Fitting a minibinder to an L,D-transpeptidase domain

How can a small helical protein cover a patch of greasy side chains while also accommodating the charges and backbone groups around it? That is the problem posed by this site on the L,D-TPase catalytic domain-containing protein from Bdellovibrionales bacterium RIFOXYC1_FULL_39_130. All structures and binding effects here are computed, not observed.

Target sequence: MPELVEERSPNQKADLIFISKSTRQLFLMKNGEAFKEYRISLGLNPTGSKLYKGDFRTPEGLYTISAHEPNSDYHKALRISYPDKNDIKRANDLSKSPGGDIMIHGETNDPGILAKILEALGFENYEDISNDFIYRFNWTRGCIAVRNNEVEEIYNAVKDGTKIWIQP

Starting binder, 86 residues: SEEEAEEIIKEMEEKFGVSFEDFLEFLLKKLGMSKEDDLSKITDEEMEEVMREYFEENELDGVDFGELFFALYLALLVFLQMKAKQ

Predicted complex (target, then binder):
Amino acid sequence: MPELVEERSPNQKADLIFISKSTRQLFLMKNGEAFKEYRISLGLNPTGSKLYKGDFRTPEGLYTISAHEPNSDYHKALRISYPDKNDIKRANDLSKSPGGDIMIHGETNDPGILAKILEALGFENYEDISNDFIYRFNWTRGCIAVRNNEVEEIYNAVKDGTKIWIQP
Amino acid sequence: SEEEAEEIIKEMEEKFGVSFEDFLEFLLKKLGMSKEDDLSKITDEEMEEVMREYFEENELDGVDFGELFFALYLALLVFLQMKAKQ
């Protein structure tokens, strides 16, 4: 686990994203030092690397950020280069699709029914409660979810081609 | 109100094509519990496991899993809140 160092500026860039699945942390790294960390939500099946579409697992291994998506249904997103050729081969050996569309993203743009339920429970601020739920649960199909302000920070801190290292 | 809570749960059921009562029965069966047990003691890990198994057993094509997960969880909290007021 990397130790945090003081951020050198509010616009510091990362040369690596490091993710620990077991601790549910994402670190922005520069020159081997972590300068930002975030709590994350993973696939609903948080143990083991993704093997195929529909296994609810988040991939493990070394990938790259392949695209910035400013107009996501989840605020903003960064696309991860899953599947690579090894992922495809493993899934094909199981006669399954490897899946795809693995991203780092924010929160849903349309809370609709969730906001109504929270109001019935007596909560006035959906955003604060929604953020607490991201902290508590793994809930994705394999993507990595953070809060809206956090995905903004990550989005602006990396370029396409930046490496992402996803560890168990 | 109780009527508002019931309507919200019904609206959730229609949006996602699920039955809250069926989900509740599934949850109770998987955890070896009954409606009389203290459901607030269900851990986050237990809830994640129930949700994963529920989603695996019920083909929920075209459904936002995050939205449904939170909707079912919050509907359970509404159910508990209504039960506690009785």

The binder's first helix lies against target I113, K116 and I117. Its third reaches target L44, F56 and F137, and its fourth crosses target L114, L121 and F133. Each candidate carries replacements in the binder and is compared with the template, the best design so far.

Is predicted binding preserved, improved or reduced following E48->D + F55->L + E56->K? Greatly reduced. In the third helix, E48 rests on target F137 and hydrogen-bonds to the backbone of target N138, while the shorter aspartate hardly reaches either. L55 keeps target L44 but loses target F56, which K56 still touches. Lost reach is a plausible cause.

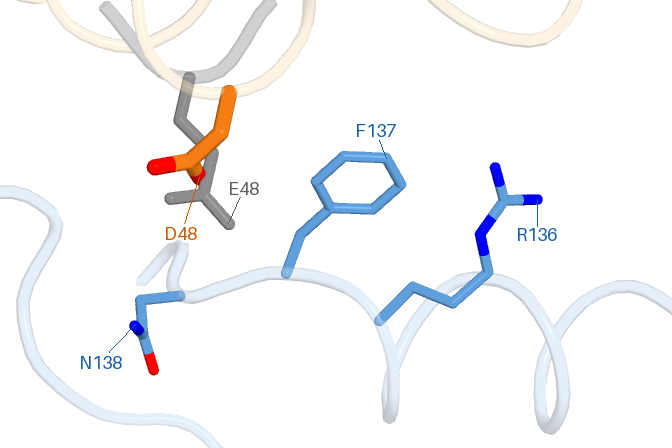
E48->D beside target R136, F137 and N138, with the old side chain gray, the new one orange and target residues blue. Here and below, any dashes link polar atoms that lie close in one sampled model; the text follows the consensus of the predictions, so the two can differ.

Does F55->Q + Y73->F + L77->F outperform the template in predicted binding? No, it falls far short, with no reliable placement on the target. Glutamine replaces a ring that covers target L44 and F56. In the fourth helix, F73 lacks the hydroxyl for bonding to target R136, and F77 adds bulk where leucine meets target L121.

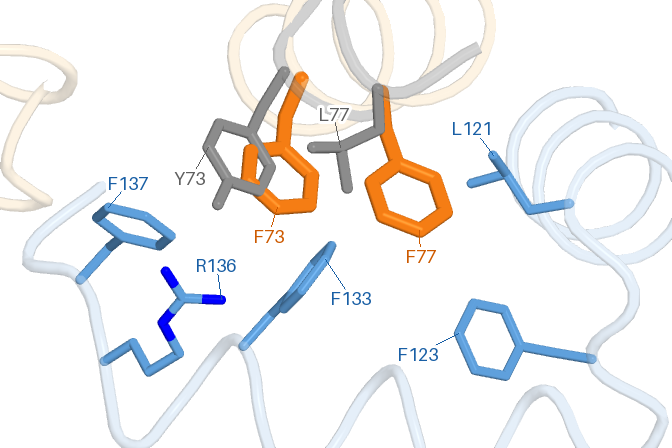
L77->F and Y73->F, overlaid on the template's pose, with target L121, F123, F133, R136 and F137.

Is K15->E + F70->H predicted to strengthen or weaken binding? To weaken it. Position 15, in the first helix, still touches target I113. In the fourth, H70 keeps target L114 and F133 and adds W139. Binder F65 gains target W139 and T140, while binder E67 leaves target L114. These contacts do not readily explain the decline.

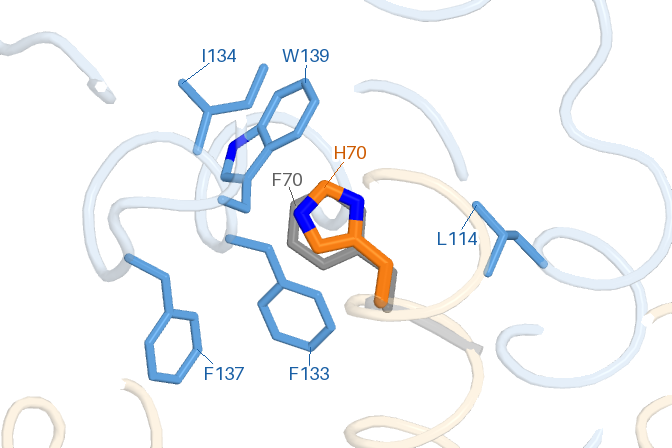
F70->H among target L114, F133, I134, F137 and W139.

What happens to predicted binding after F16->L + M47->G + F70->L? It drops sharply, and the binder's position becomes uncertain. The original side chains cover target I113, F137, and L114 with F133, respectively. All three shrink, and glycine also tends to loosen a helix, so both packing and fold may suffer.

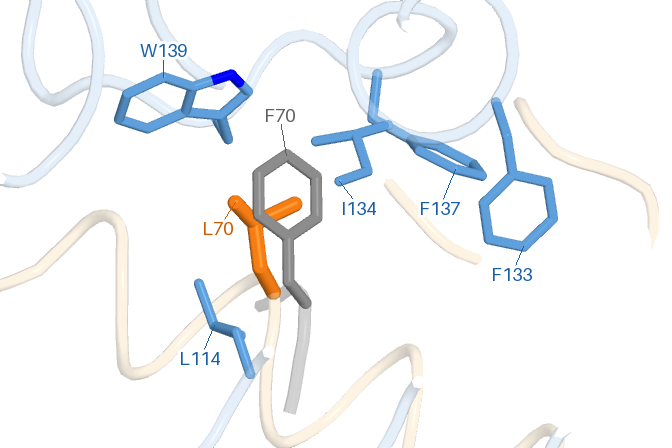
F70->L among target L114, F133, I134, F137 and W139.

Is E48->V + G66->K + F70->P expected to beat the template? No, it does far worse and yields no trustworthy complex. Valine cannot make E48's side-chain hydrogen bond to target N138. Lysine needs room where G66 just grazes target W139, and proline removes a packing ring while probably distorting the fourth helix.

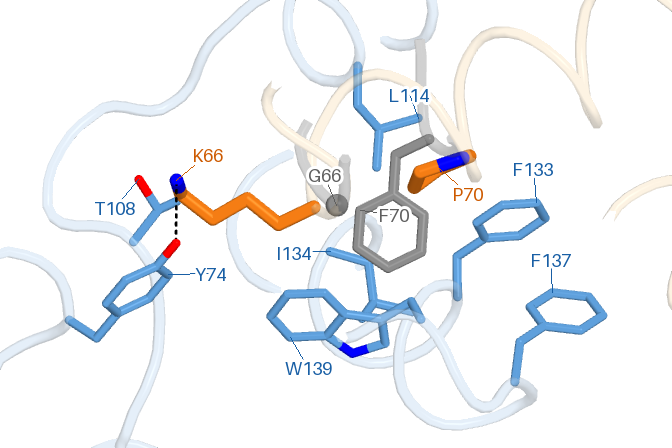
F70->P and G66->K with target Y74, T108, L114, F133, I134, F137 and W139.

Should D44->Y + L60->D + L74->H strengthen or weaken modelled binding? It weakens it greatly, leaving no dependable arrangement. Tyrosine gives up the third helix's salt bridge to target R136, and histidine brings polarity to a spot against target I117, L118 and L121. Either could be costly. The loop residue L60 only brushes target R141 in the template.

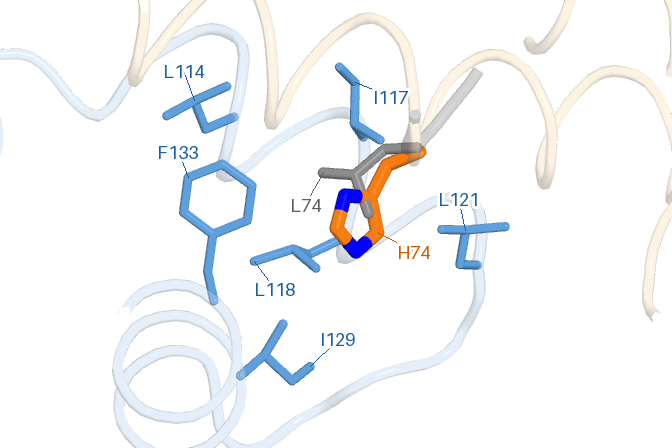
L74->H with target L114, I117, L118, L121, I129 and F133.

Is predicted binding preserved, improved or reduced with F65->W + Y73->F? Reduced. W65, early in the fourth helix, still lies on target F56 and R141. F73 keeps its aromatic neighbours but loses the hydrogen bond to target R136. Binder F55 also leaves target F56, and the backbone of binder V63 releases target R141, perhaps to accommodate the larger ring.

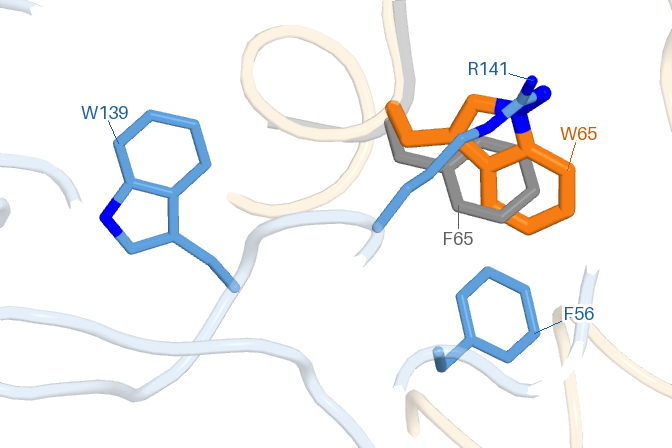
F65->W beside target F56, W139 and R141.

Does M12->Y + D44->P outperform the template in the predictions? No, it underperforms. In the first helix, tyrosine reaches target I113 and L114, where methionine only skims I113. Proline touches target R136 and F137 but cannot form D44's salt bridge. The bridge from binder E11 to target K116 also disappears, along with some packing by binder F16 and F55. These losses may outweigh the gains.

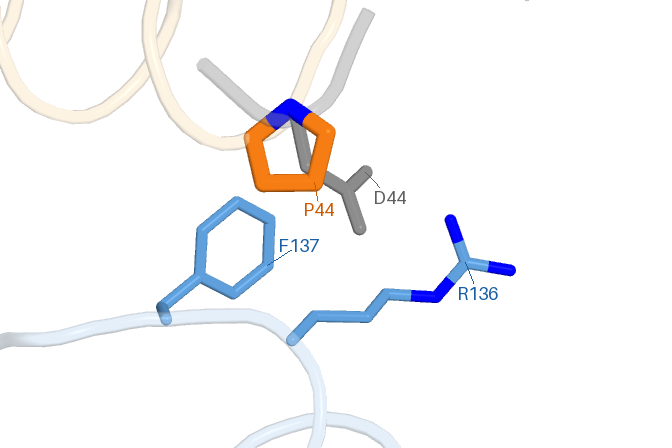
D44->P beside target R136 and F137.

Is D44->Y + G66->M + Q81->W predicted to strengthen or weaken binding? To weaken it severely, with no credible docking. The charge pairing with target R136 is again removed. Large side chains also replace the glycine near target W139 and the glutamine on target L121, so crowding is possible.

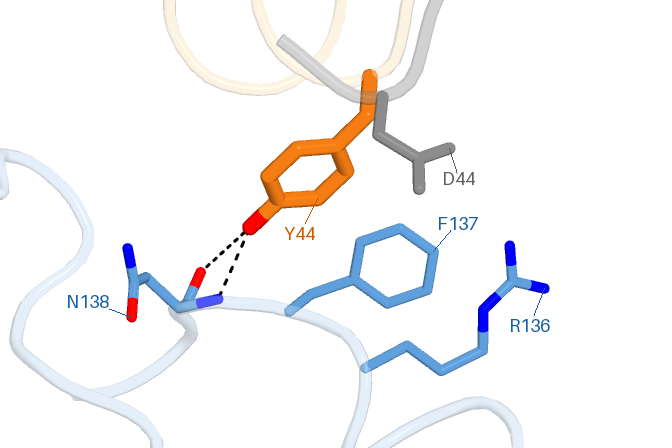
D44->Y beside target R136, F137 and N138.

How does predicted binding respond to D44->E + D64->A + G66->V? It falls steeply, and no clear binding position emerges. Glutamate keeps the charge facing target R136 but changes its reach. Alanine cannot make the loop's side-chain hydrogen bond to target Y74. Lysine, methionine and valine at 66 have each accompanied an uncertain complex, suggesting little room there, though none is tested alone.

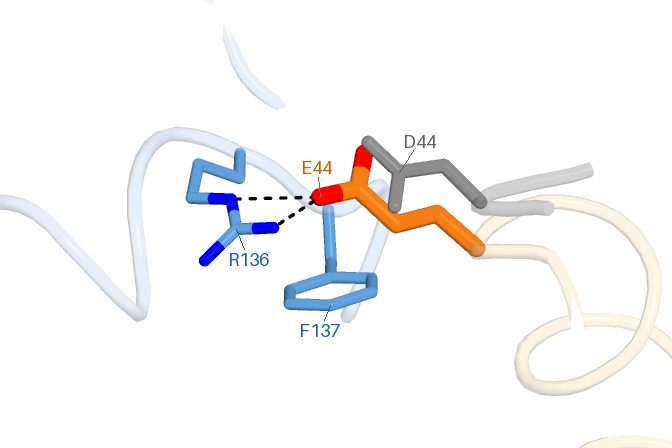
D44->E beside target R136 and F137.

Is E67->K + F70->H + V78->L expected to outperform the template? Yes, and it becomes the new template. All three lie in the fourth helix. Where E67 simply leans on target L114, lysine touches target T108, forms a salt bridge with target D110 and hydrogen-bonds to its backbone. H70 adds target W139, and L78 extends valine's contact with target L121 to I117 and A120. Binder Q81 gains a hydrogen bond to the backbone of target L121. Since H70 also appears in a weaker candidate, charge matching and fuller packing are likelier explanations, though neither is isolated.

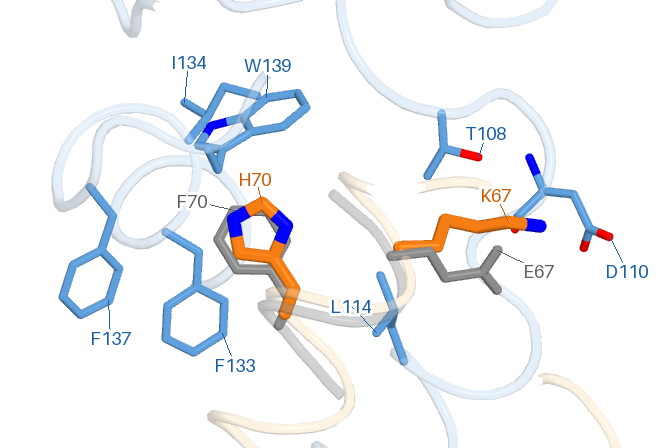
F70->H and E67->K with target T108, D110, L114, F133, I134, F137 and W139.

Does M51->A + A75->W + L77->V strengthen or weaken computed binding? It weakens it greatly, and the complex is poorly defined. M51 and A75 only graze target L44 and I117, respectively, so changing their size so much may disturb the binder's own packing. Valine also shortens the side chain resting on target L121.

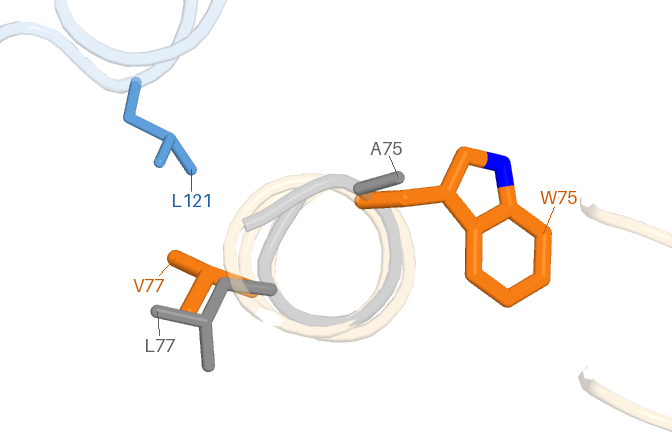
L77->V and A75->W, overlaid on the template's pose, with target L121.

Is predicted binding preserved, improved or reduced following E11->Y + K67->Y? Reduced. Y11 keeps target I113 but loses K116. Y67 spreads over target T108, D110, I113 and L114 and makes backbone hydrogen bonds, while binder D61 gains a salt bridge to target R141. Yet the original bridges to target K116 and D110 are gone, and the additions apparently do not compensate.

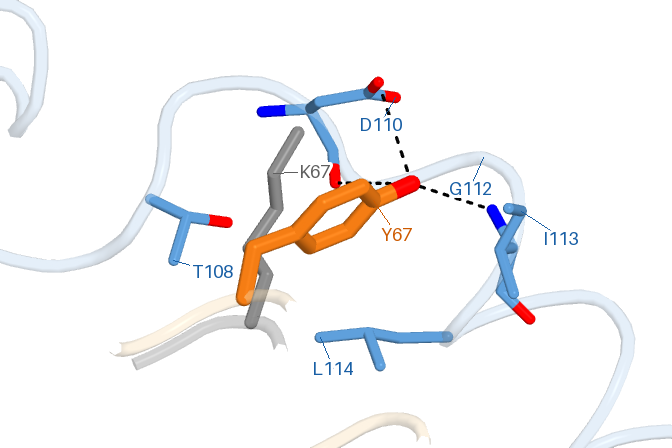
K67->Y with target T108, D110, G112, I113 and L114.

Does F16->L + E48->D beat the template in modelled binding? No, it trails by a wide margin. Leucine scarcely reaches target I113, and aspartate again loses the packing on target F137 and the hydrogen bond to target N138. Binder K15 also leaves target I113 and sits near the like-charged target K116. Both replacements seem too short for their sites.

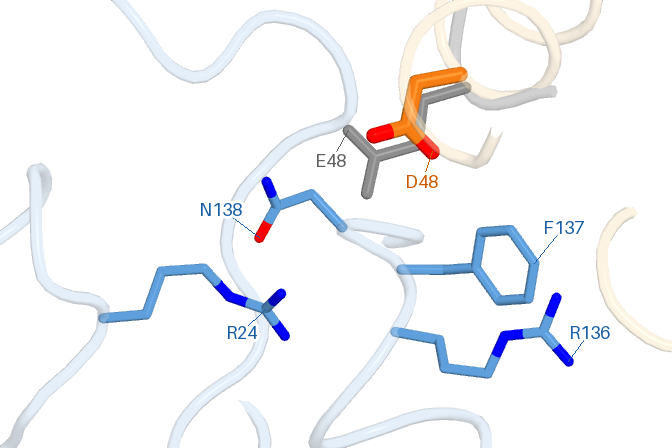
E48->D with target R24, R136, F137 and N138.

Is E11->R + R52->N + D64->K predicted to strengthen or weaken binding? To weaken it drastically, with no convincing placement. Arginine at 11 would face target K116 with a like charge. Asparagine shortens the third-helix side chain lying on target L44 and N45, and lysine replaces the aspartate bonded to target Y74.

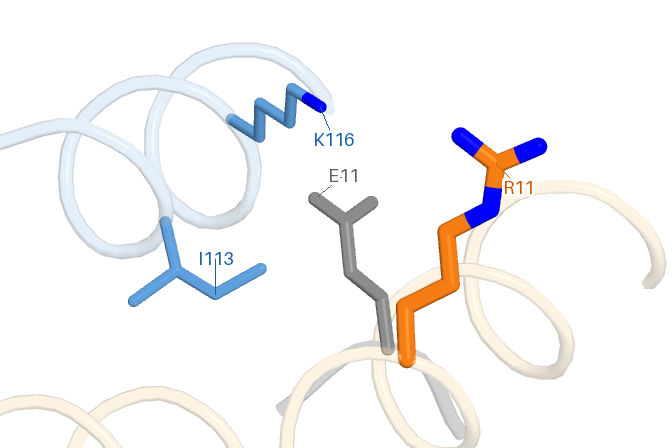
E11->R, overlaid on the template's pose, with target I113 and K116.

Is predicted binding preserved, improved or reduced after K15->E + F79->Y? Improved, so both replacements pass into the template. E15 touches target I113 less than lysine does, and neither residue at 79, in the fourth helix, holds a steady target contact. Binder F65, however, gains target L44, W139 and T140. Removing a positive charge near target K116 might help, but K15->E also appears in a weaker candidate, and the cause remains unclear.

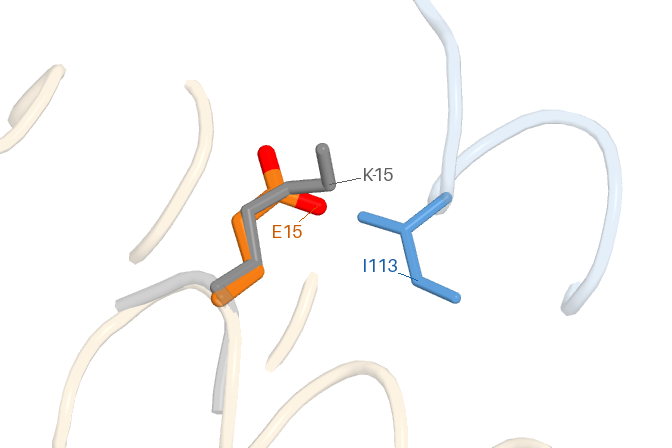
K15->E beside target I113.

Is F16->N + F55->N + F69->W expected to outperform the template? No, it does far worse and cannot be placed reliably. Small polar side chains replace the rings on target I113 and on target L44 and F56. Tryptophan may also overfill the space that F69, in the fourth helix, occupies among target L44, F137 and W139.

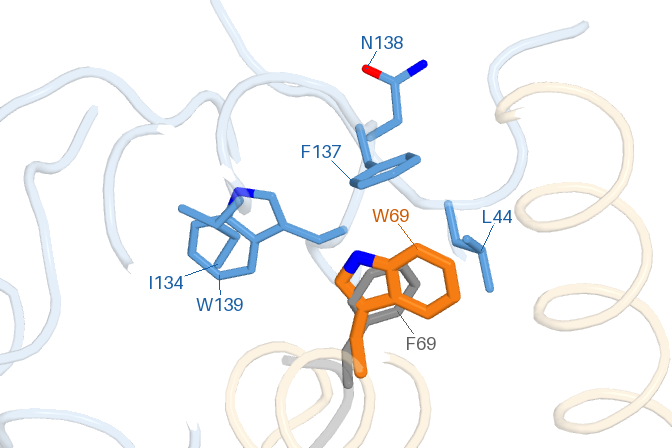
F69->W with target L44, I134, F137, N138 and W139.

The best design carries K15->E + E67->K + F70->H + V78->L + F79->Y. It is predicted to bind far better than the starting binder, through a confidently modelled interface.

Final sequence: SEEEAEEIIKEMEEEFGVSFEDFLEFLLKKLGMSKEDDLSKITDEEMEEVMREYFEENELDGVDFGKLFHALYLALLLYLQMKAKQ

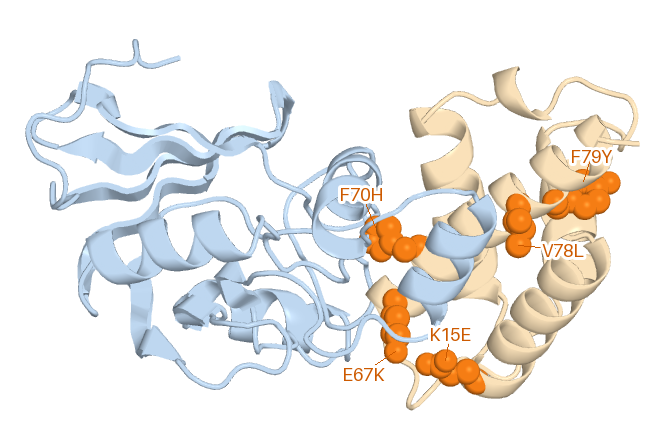
The final complex, with the target pale blue, the binder pale orange and the side chains that differ from the start as orange spheres.

What does this target want from a binder? Because replacements come in groups, each preference is an inference. The predictions favor aromatic rings at binder 55, 65, 69 and 73 over target L44, F56, F133, F137 and W139, with phenylalanine at 16 on target I113. They favor leucines at binder 74, 77 and 78 along the target helix bearing I117 and L121. Histidine at 70 is compatible with this packing in the final design.

Around that core, the predictions favor matched polar partners: binder E11 with target K116, binder D44 and Y73 with target R136, binder K67 with target D110, binder D64 with target Y74, and binder E48 with the backbone of target N138. They disfavor shortening 16, 48 or 55, adding a side chain to G66, and trading the established salt bridges for extra surface contact.